User: The target is an Agrobacterium helix-turn-helix domain protein.

Target sequence: MLNIETMERPKRSGRTIDQQIGAAVRDTRKARGMSQTELGNHIHVTFQQVQKYEKGTNRVAVSTLLDICRALDVAPIDILAGLVDPDQKTEMSDILQENKLLRDRLTRIRDFIASQG

Starting minibinder sequence: SEEVAELIARALASGNELFARALSSGGPAQEELEKLAEEFLAGEKDMIAQGEPPESPEEITEMFVDHVEDNRDKAEKYIN

This is the structural model for those sequences.
Amino acid sequence: MLNIETMERPKRSGRTIDQQIGAAVRDTRKARGMSQTELGNHIHVTFQQVQKYEKGTNRVAVSTLLDICRALDVAPIDILAGLVDPDQKTEMSDILQENKLLRDRLTRIRDFIASQG
Amino acid sequence: SEEVAELIARALASGNELFARALSSGGPAQEELEKLAEEFLAGEKDMIAQGEPPESPEEITEMFVDHVEDNRDKAEKYIN
């Protein structure tokens, strides 16, 4: 129980994934023509907090990612697909099938969260 | 304000052409940059007051340029 809690959290691995998620959020937001201020208004944070999410210096919680996706009118898998290793592109049919399954799972999570409200 | 002028000067020194164009145009284009700088600085002070670690001057400049680029249409409207 204690080993992880008594050591400094490794910054390296968390930052890499957080940076990829942030970059995907930024690319998607820009593709929609939405400013950082507009996205911040939708998810109830300042545009500076959006900047930190996009740079990966502040981690995006799952609930925040879902709010971002609603604001941008995308599925969470559209943000997360960029985490796929490029070397797996030669198995495109398998990737597309897995992507569909992940989208279905995330949609069920979104629906479950909405049914709790 | 002096903070606003310094931030805009740093953004200009970073080589961003929108800043060069807007400042050359003056008037409303410059006023729009100043509004964006005031908005940005107020938010940075608020983030620091909430306990966020301060960013380096270089990072602050990059974030400000990002904010202006997100609002490029507002500044460019007055340049031509």

Expert: The structures and effects described here come from a structural model, so they are plausible predictions that no measurement has verified.

User: The first step is E39→Q, in helix 3 of the binder. What does it do?

Expert: It ranks about level with the start, which remains the working design. Glutamate and glutamine both rest against the target's F47, so that contact seems not to need a charge. Binder M47 also gains a contact with target Q49, and binder E52 a hydrogen bond to target N58, without any net benefit.

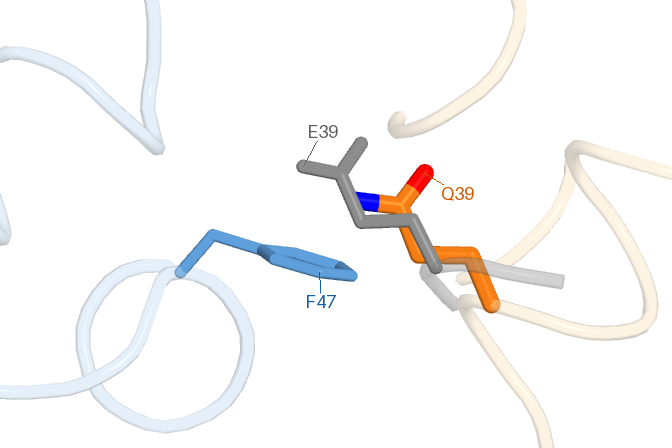
E39→Q beside target F47, with the old side chain in gray, the new one in orange and the target residue in blue. Throughout, dashed lines are the polar contacts of just the one model drawn; the text counts only contacts that most of the models share.

User: What about H67→Q, in helix 4?

Expert: This variant ranks lower and is set aside. The histidine lies against target F47, whereas with glutamine the model cannot place the binder reliably. A flat ring may suit the phenylalanine better than a flexible amide does.

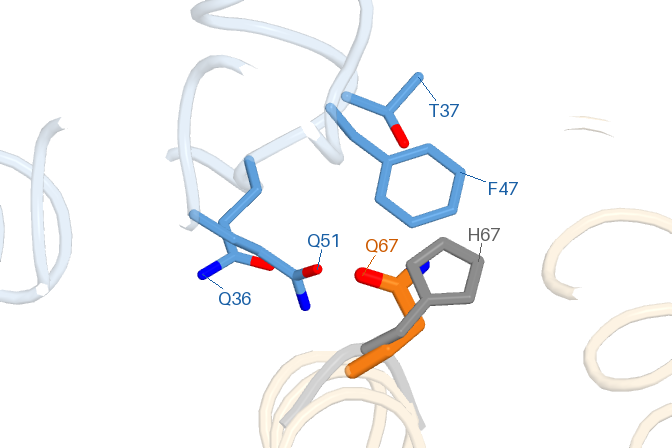
H67→Q overlaid on the earlier design's pose, with target Q36, T37, F47 and Q51.

User: How does I60→R, in the same helix, fare?

Expert: The swap is predicted to stabilize the complex, and it enters the working design. Neither isoleucine nor arginine keeps a steady contact with the target, and binder E39 loses its contact with target F47. The contacts do not explain this gain.

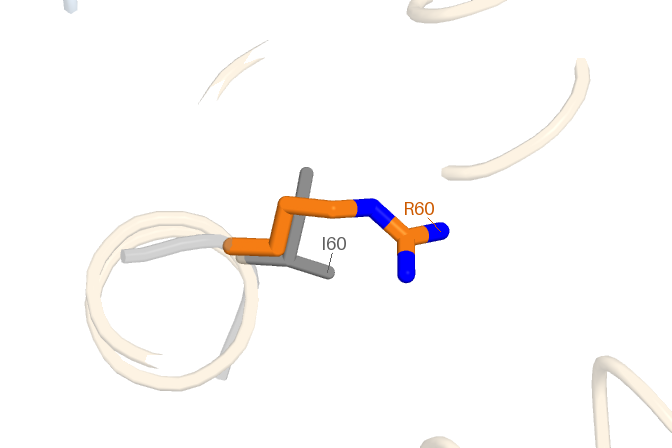
I60→R, with no target residue near enough to be drawn.

User: And D73→S, in helix 5?

Expert: The ranking is essentially unchanged, so D73 stays. Neither the acid nor the smaller, neutral serine engages the target consistently, which may be why the exchange matters so little.

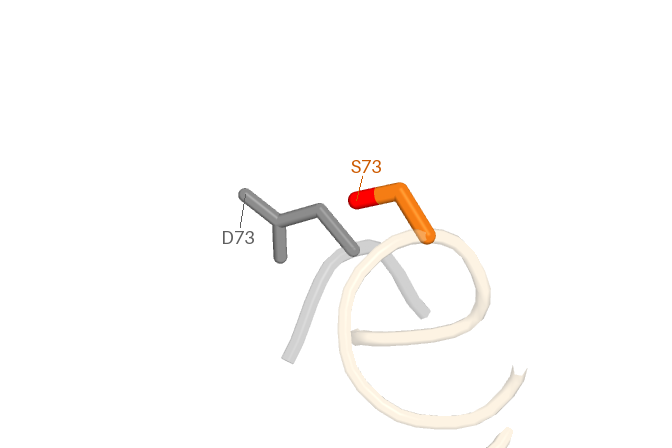
D73→S, with no target residue within drawing range.

User: What happens with M63→R, in helix 4?

Expert: It is predicted to weaken binding sharply, and methionine is kept. M63 nestles against target Q51 and hydrogen-bonds to it through the binder's backbone. With arginine, no dependable bound arrangement emerges. A long, charged side chain probably fits this spot poorly, and the target's nearby K52 and K55 could repel it.

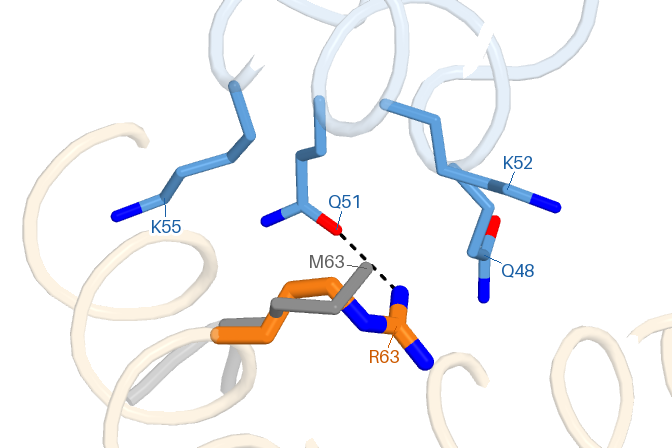
M63→R among target Q48, Q51, K52 and K55.

User: One turn along the helix, what does D66→K do?

Expert: The prediction is a less stable complex, so the swap is dropped. D66 forms a salt bridge with target R26 and a hydrogen bond with target Q36, although it sits near the like charge of target E54. Lysine makes neither bond and only grazes target Q51. The binder's loop residues E52 and E55 also lose their salt bridges to target K52. Giving up the acid that pairs with R26 is a likely part of the cost.

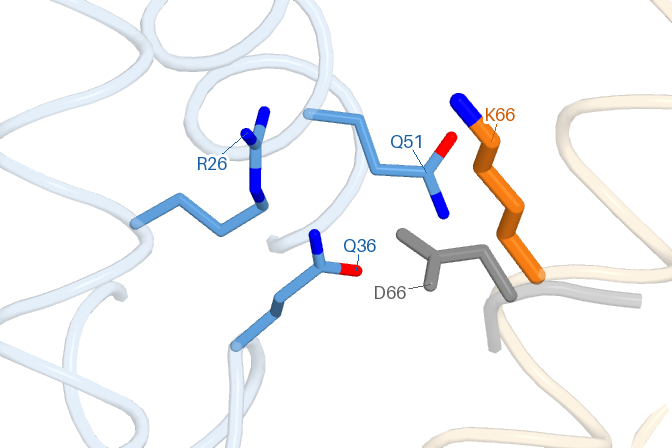
D66→K with target R26, Q36 and Q51.

User: How does M63→D compare with the working design?

Expert: It ranks far lower and is not adopted. Where methionine fits against target Q51, aspartate leaves the binder's placement uncertain. As both a positive and a negative replacement do badly, the loss of methionine's shape and nonpolar surface looks more important than the sign of the charge.

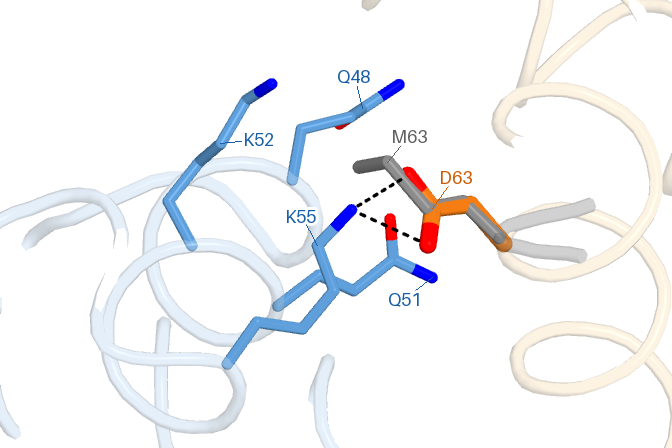
M63→D with target Q48, Q51, K52 and K55.

User: What is the effect of D70→T, further along helix 4?

Expert: It is predicted to destabilize the complex greatly, so D70 remains. The aspartate makes a salt bridge with target R29, sits against target S35 and Q36, and hydrogen-bonds to the backbone of Q36. The threonine variant has no trustworthy pose. Being neutral and branched, threonine cannot form the salt bridge and may fit poorly against that backbone.

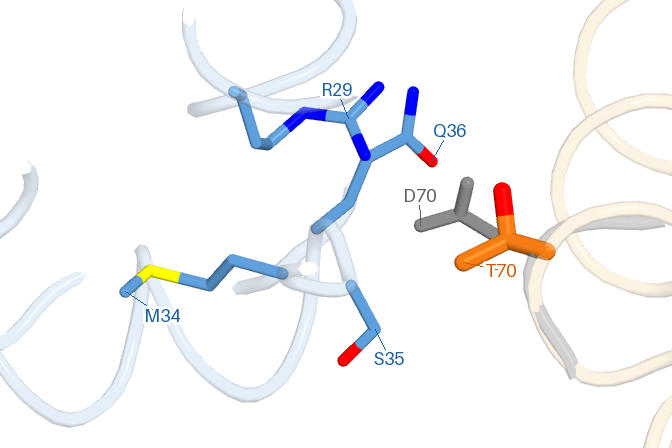
D70→T overlaid on the earlier design's pose, with target R29, M34, S35 and Q36.

User: And the step D66→E?

Expert: This one ranks far higher, and E66 joins R60 in the working design. Glutamate keeps the salt bridge to target R26 and the hydrogen bond to target Q36, while adding a salt bridge to target K55 and packing against target Q51. Its extra methylene apparently lets the acid reach both positive partners, which seems to outweigh the continued closeness of target E54.

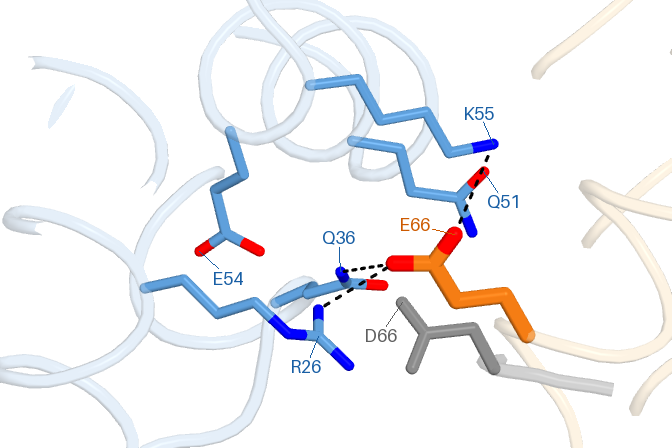
D66→E with target R26, Q36, Q51, E54 and K55.

User: Over in helix 3, what comes of F40→I?

Expert: Binding is predicted to weaken, and F40 is retained. Phenylalanine lies across target F47 and Q48, with a backbone hydrogen bond to Q48. Isoleucine keeps that bond and the F47 contact but no longer packs against Q48, suggesting that the ring's breadth is useful. Binder E59 also loses its salt bridge to target K55. New contacts from binder L36 and E39 to target F47, and from binder E52 to target N58, do not make up the difference.

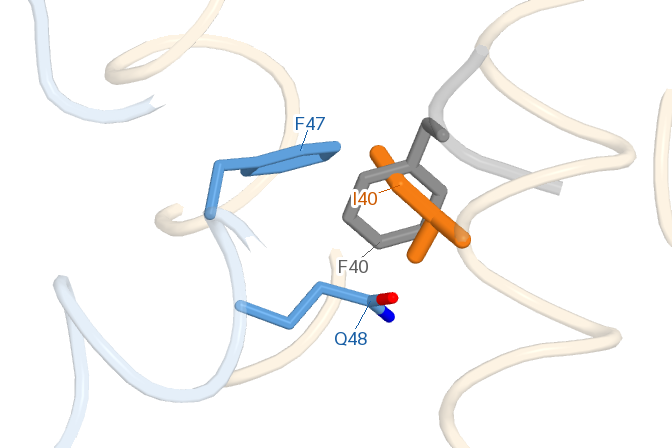
F40→I beside target F47 and Q48.

User: With E66 now in place, what does M63→D do?

Expert: Once again it ranks far lower and is discarded. In this working design, methionine touches target Q48 as well as Q51, while the aspartate variant still lacks a well-defined pose. The added contacts at position 66 evidently cannot offset a short, charged side chain here.

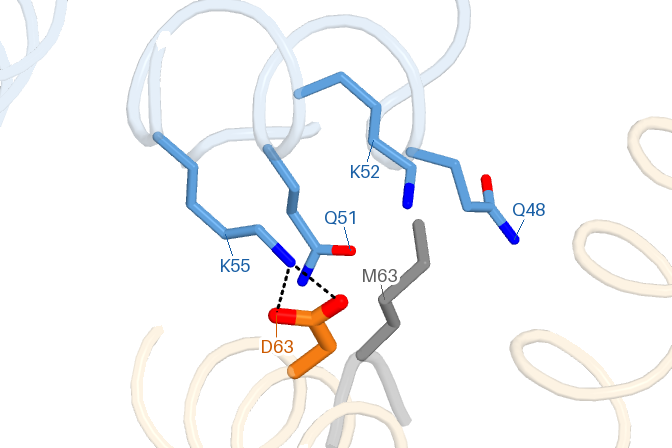
M63→D shown against target Q48, Q51, K52 and K55.

User: What about D70→G?

Expert: A large loss of binding strength is predicted, and the working design stays as it is. Glycine has no side chain to pair with target R29 or fit against target S35 and Q36, and the model finds no convincing way to seat the binder. Its flexibility might also loosen the helix.

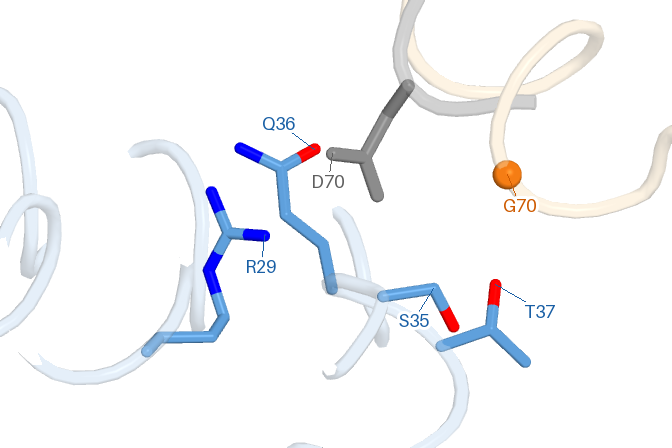
D70→G with target R29, S35, Q36 and T37.

User: How does M63→Y turn out?

Expert: Tyrosine is predicted to destabilize the complex severely and is not kept. It preserves the backbone hydrogen bond and packing with target Q51, but leans on target K55 in place of Q48. Around it, binder F40 loses its packing with target Q48, binder E66 its packing with target Q51, and binder E59 its salt bridge to target K55, which gains binder E62 as a partner. The bulky, rigid ring seems to disturb its neighbours' fit.

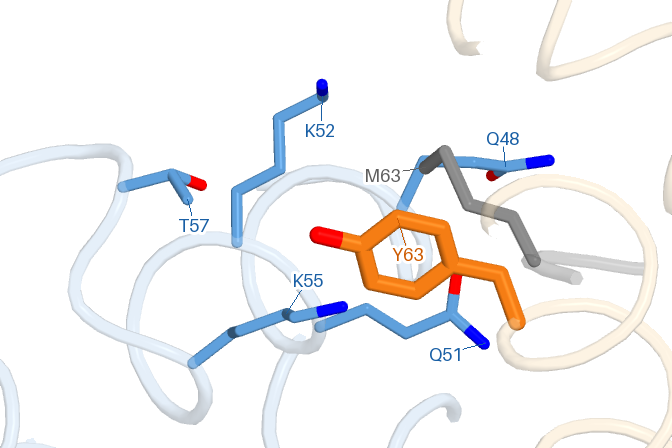
M63→Y among target Q48, Q51, K52, K55 and T57.

User: And M63→L?

Expert: Leucine ranks far lower too, so methionine stays. The model can no longer settle on a bound position, whereas M63 fits against target Q48 and Q51. Leucine is nonpolar and similar in size, so hydrophobicity alone appears insufficient. The site probably favors methionine's slender, unbranched chain.

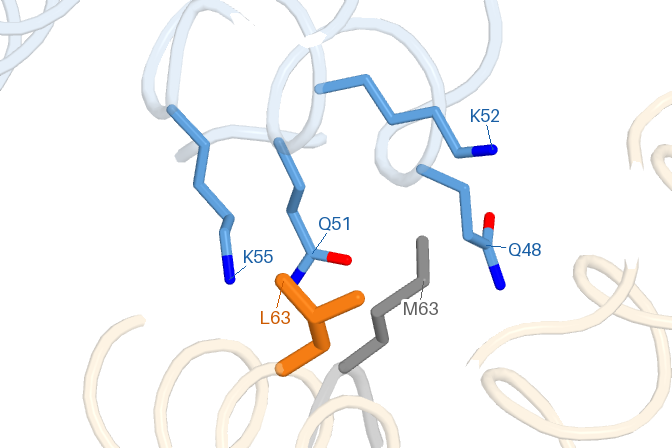
M63→L with target Q48, Q51, K52 and K55.

User: What does the step H67→W give?

Expert: It is predicted to weaken binding substantially, and histidine is retained. Tryptophan keeps the contact with target F47 and adds one with target Q36, but neighbouring binder E66 loses its packing against target Q51 and its salt bridge to target K55. Those are the contacts that came with D66→E, so the larger ring may gain its extra surface at the glutamate's expense.

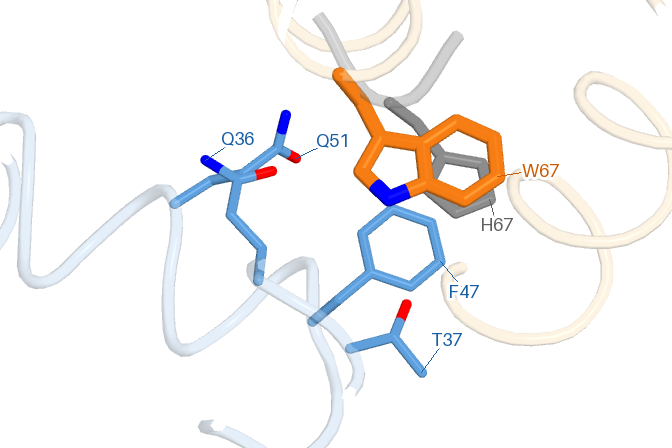
H67→W with target Q36, T37, F47 and Q51.

User: Where does D70→N rank?

Expert: Far below the working design, which keeps D70. Asparagine is nearly the same shape as aspartate and can still form hydrogen bonds, yet the binder's position becomes unreliable. This close comparison points to the negative charge, and its pairing with target R29, as a key contribution.

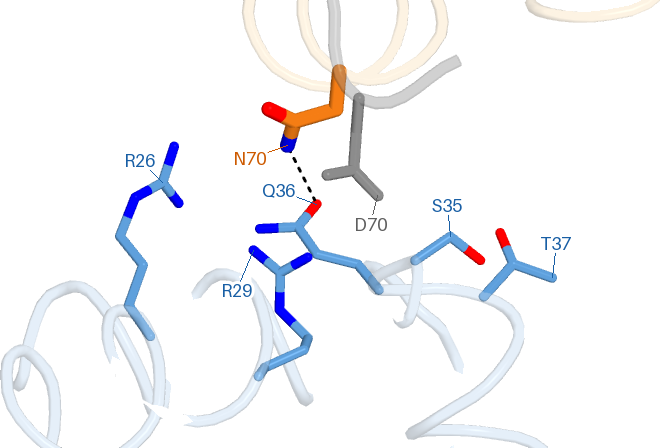
D70→N with target R26, R29, S35, Q36 and T37.

User: What happens with D70→F?

Expert: The complex is predicted to be much less stable, and the swap is rejected. No clear pose emerges. Phenylalanine can supply neither aspartate's salt bridge to target R29 nor a side-chain hydrogen bond to the backbone of target Q36, and it is probably too bulky for this polar patch.

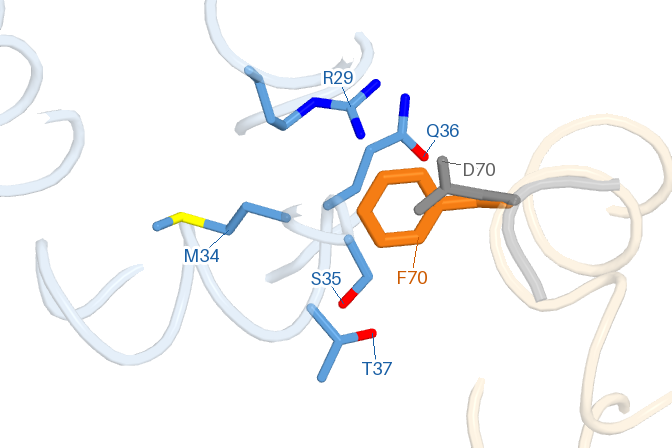
D70→F overlaid on the earlier design's pose, with target R29, M34, S35, Q36 and T37.

User: And D46→I, in helix 3?

Expert: This swap is predicted to strengthen binding and is carried into the working design. Aspartate only brushes T46, in a loop of the target, whereas isoleucine packs against it. Threonine has a methyl group as well as a hydroxyl, so a nonpolar neighbour may fit against it without the cost of stripping water from a charge.

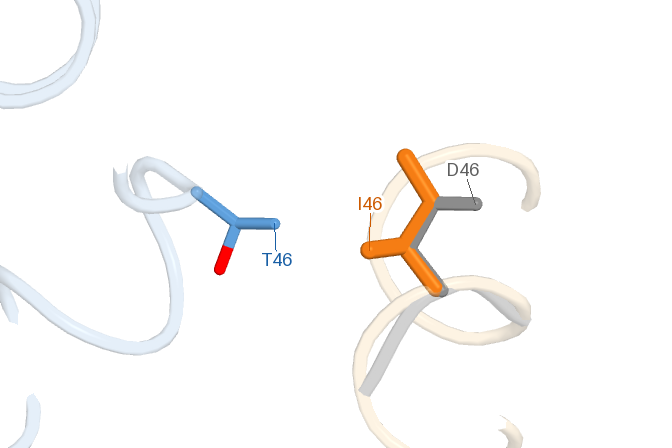
Binder D46→I beside target T46.

User: Which design ranks highest overall?

Expert: The one combining D46→I, I60→R and D66→E. It ranks far above the start, and its interface is modelled with confidence.

Its sequence is: SEEVAELIARALASGNELFARALSSGGPAQEELEKLAEEFLAGEKIMIAQGEPPESPEERTEMFVEHVEDNRDKAEKYIN

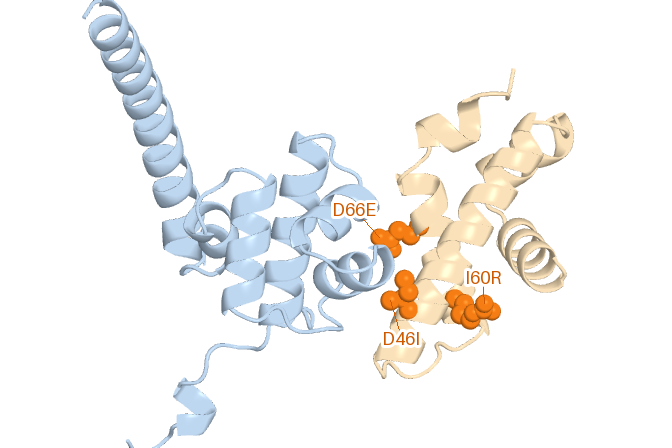
The whole final complex, with the target in pale blue, the binder in pale orange and the side chains that differ from the start as orange spheres.

User: What does this target want from a binder?

Expert: The predictions favor well-placed acids facing the target's arginines and lysines. On binder helix 4, that means aspartate at 70 for target R29 and the Q36 backbone, and glutamate at 66, long enough to reach target R26 and K55. Binder E59 also pairs with target K55, and binder E52 and E55 with target K52, although no swap tests these directly.

Alongside the acids, the predictions favor closely fitted packing: a flexible methionine at binder position 63 beside target Q48 and Q51, a compact histidine ring at 67 against target F47, a broad phenylalanine at 40 across target F47 and Q48, and a nonpolar isoleucine at 46 against target T46. Binder M47, also untested, touches target T46, Q48, Q49 and K52. Arginine is preferred to isoleucine at 60 for reasons the contacts do not reveal, while 39 and 73 tolerate the swaps tried.

They argue against replacing M63, even with leucine, removing the charge at 70, even with asparagine, or reversing the charge at 66. They also disfavor giving up the rings at 40 and 67, and adding bulk at 63 or 67, where a new contact comes with the loss of others nearby.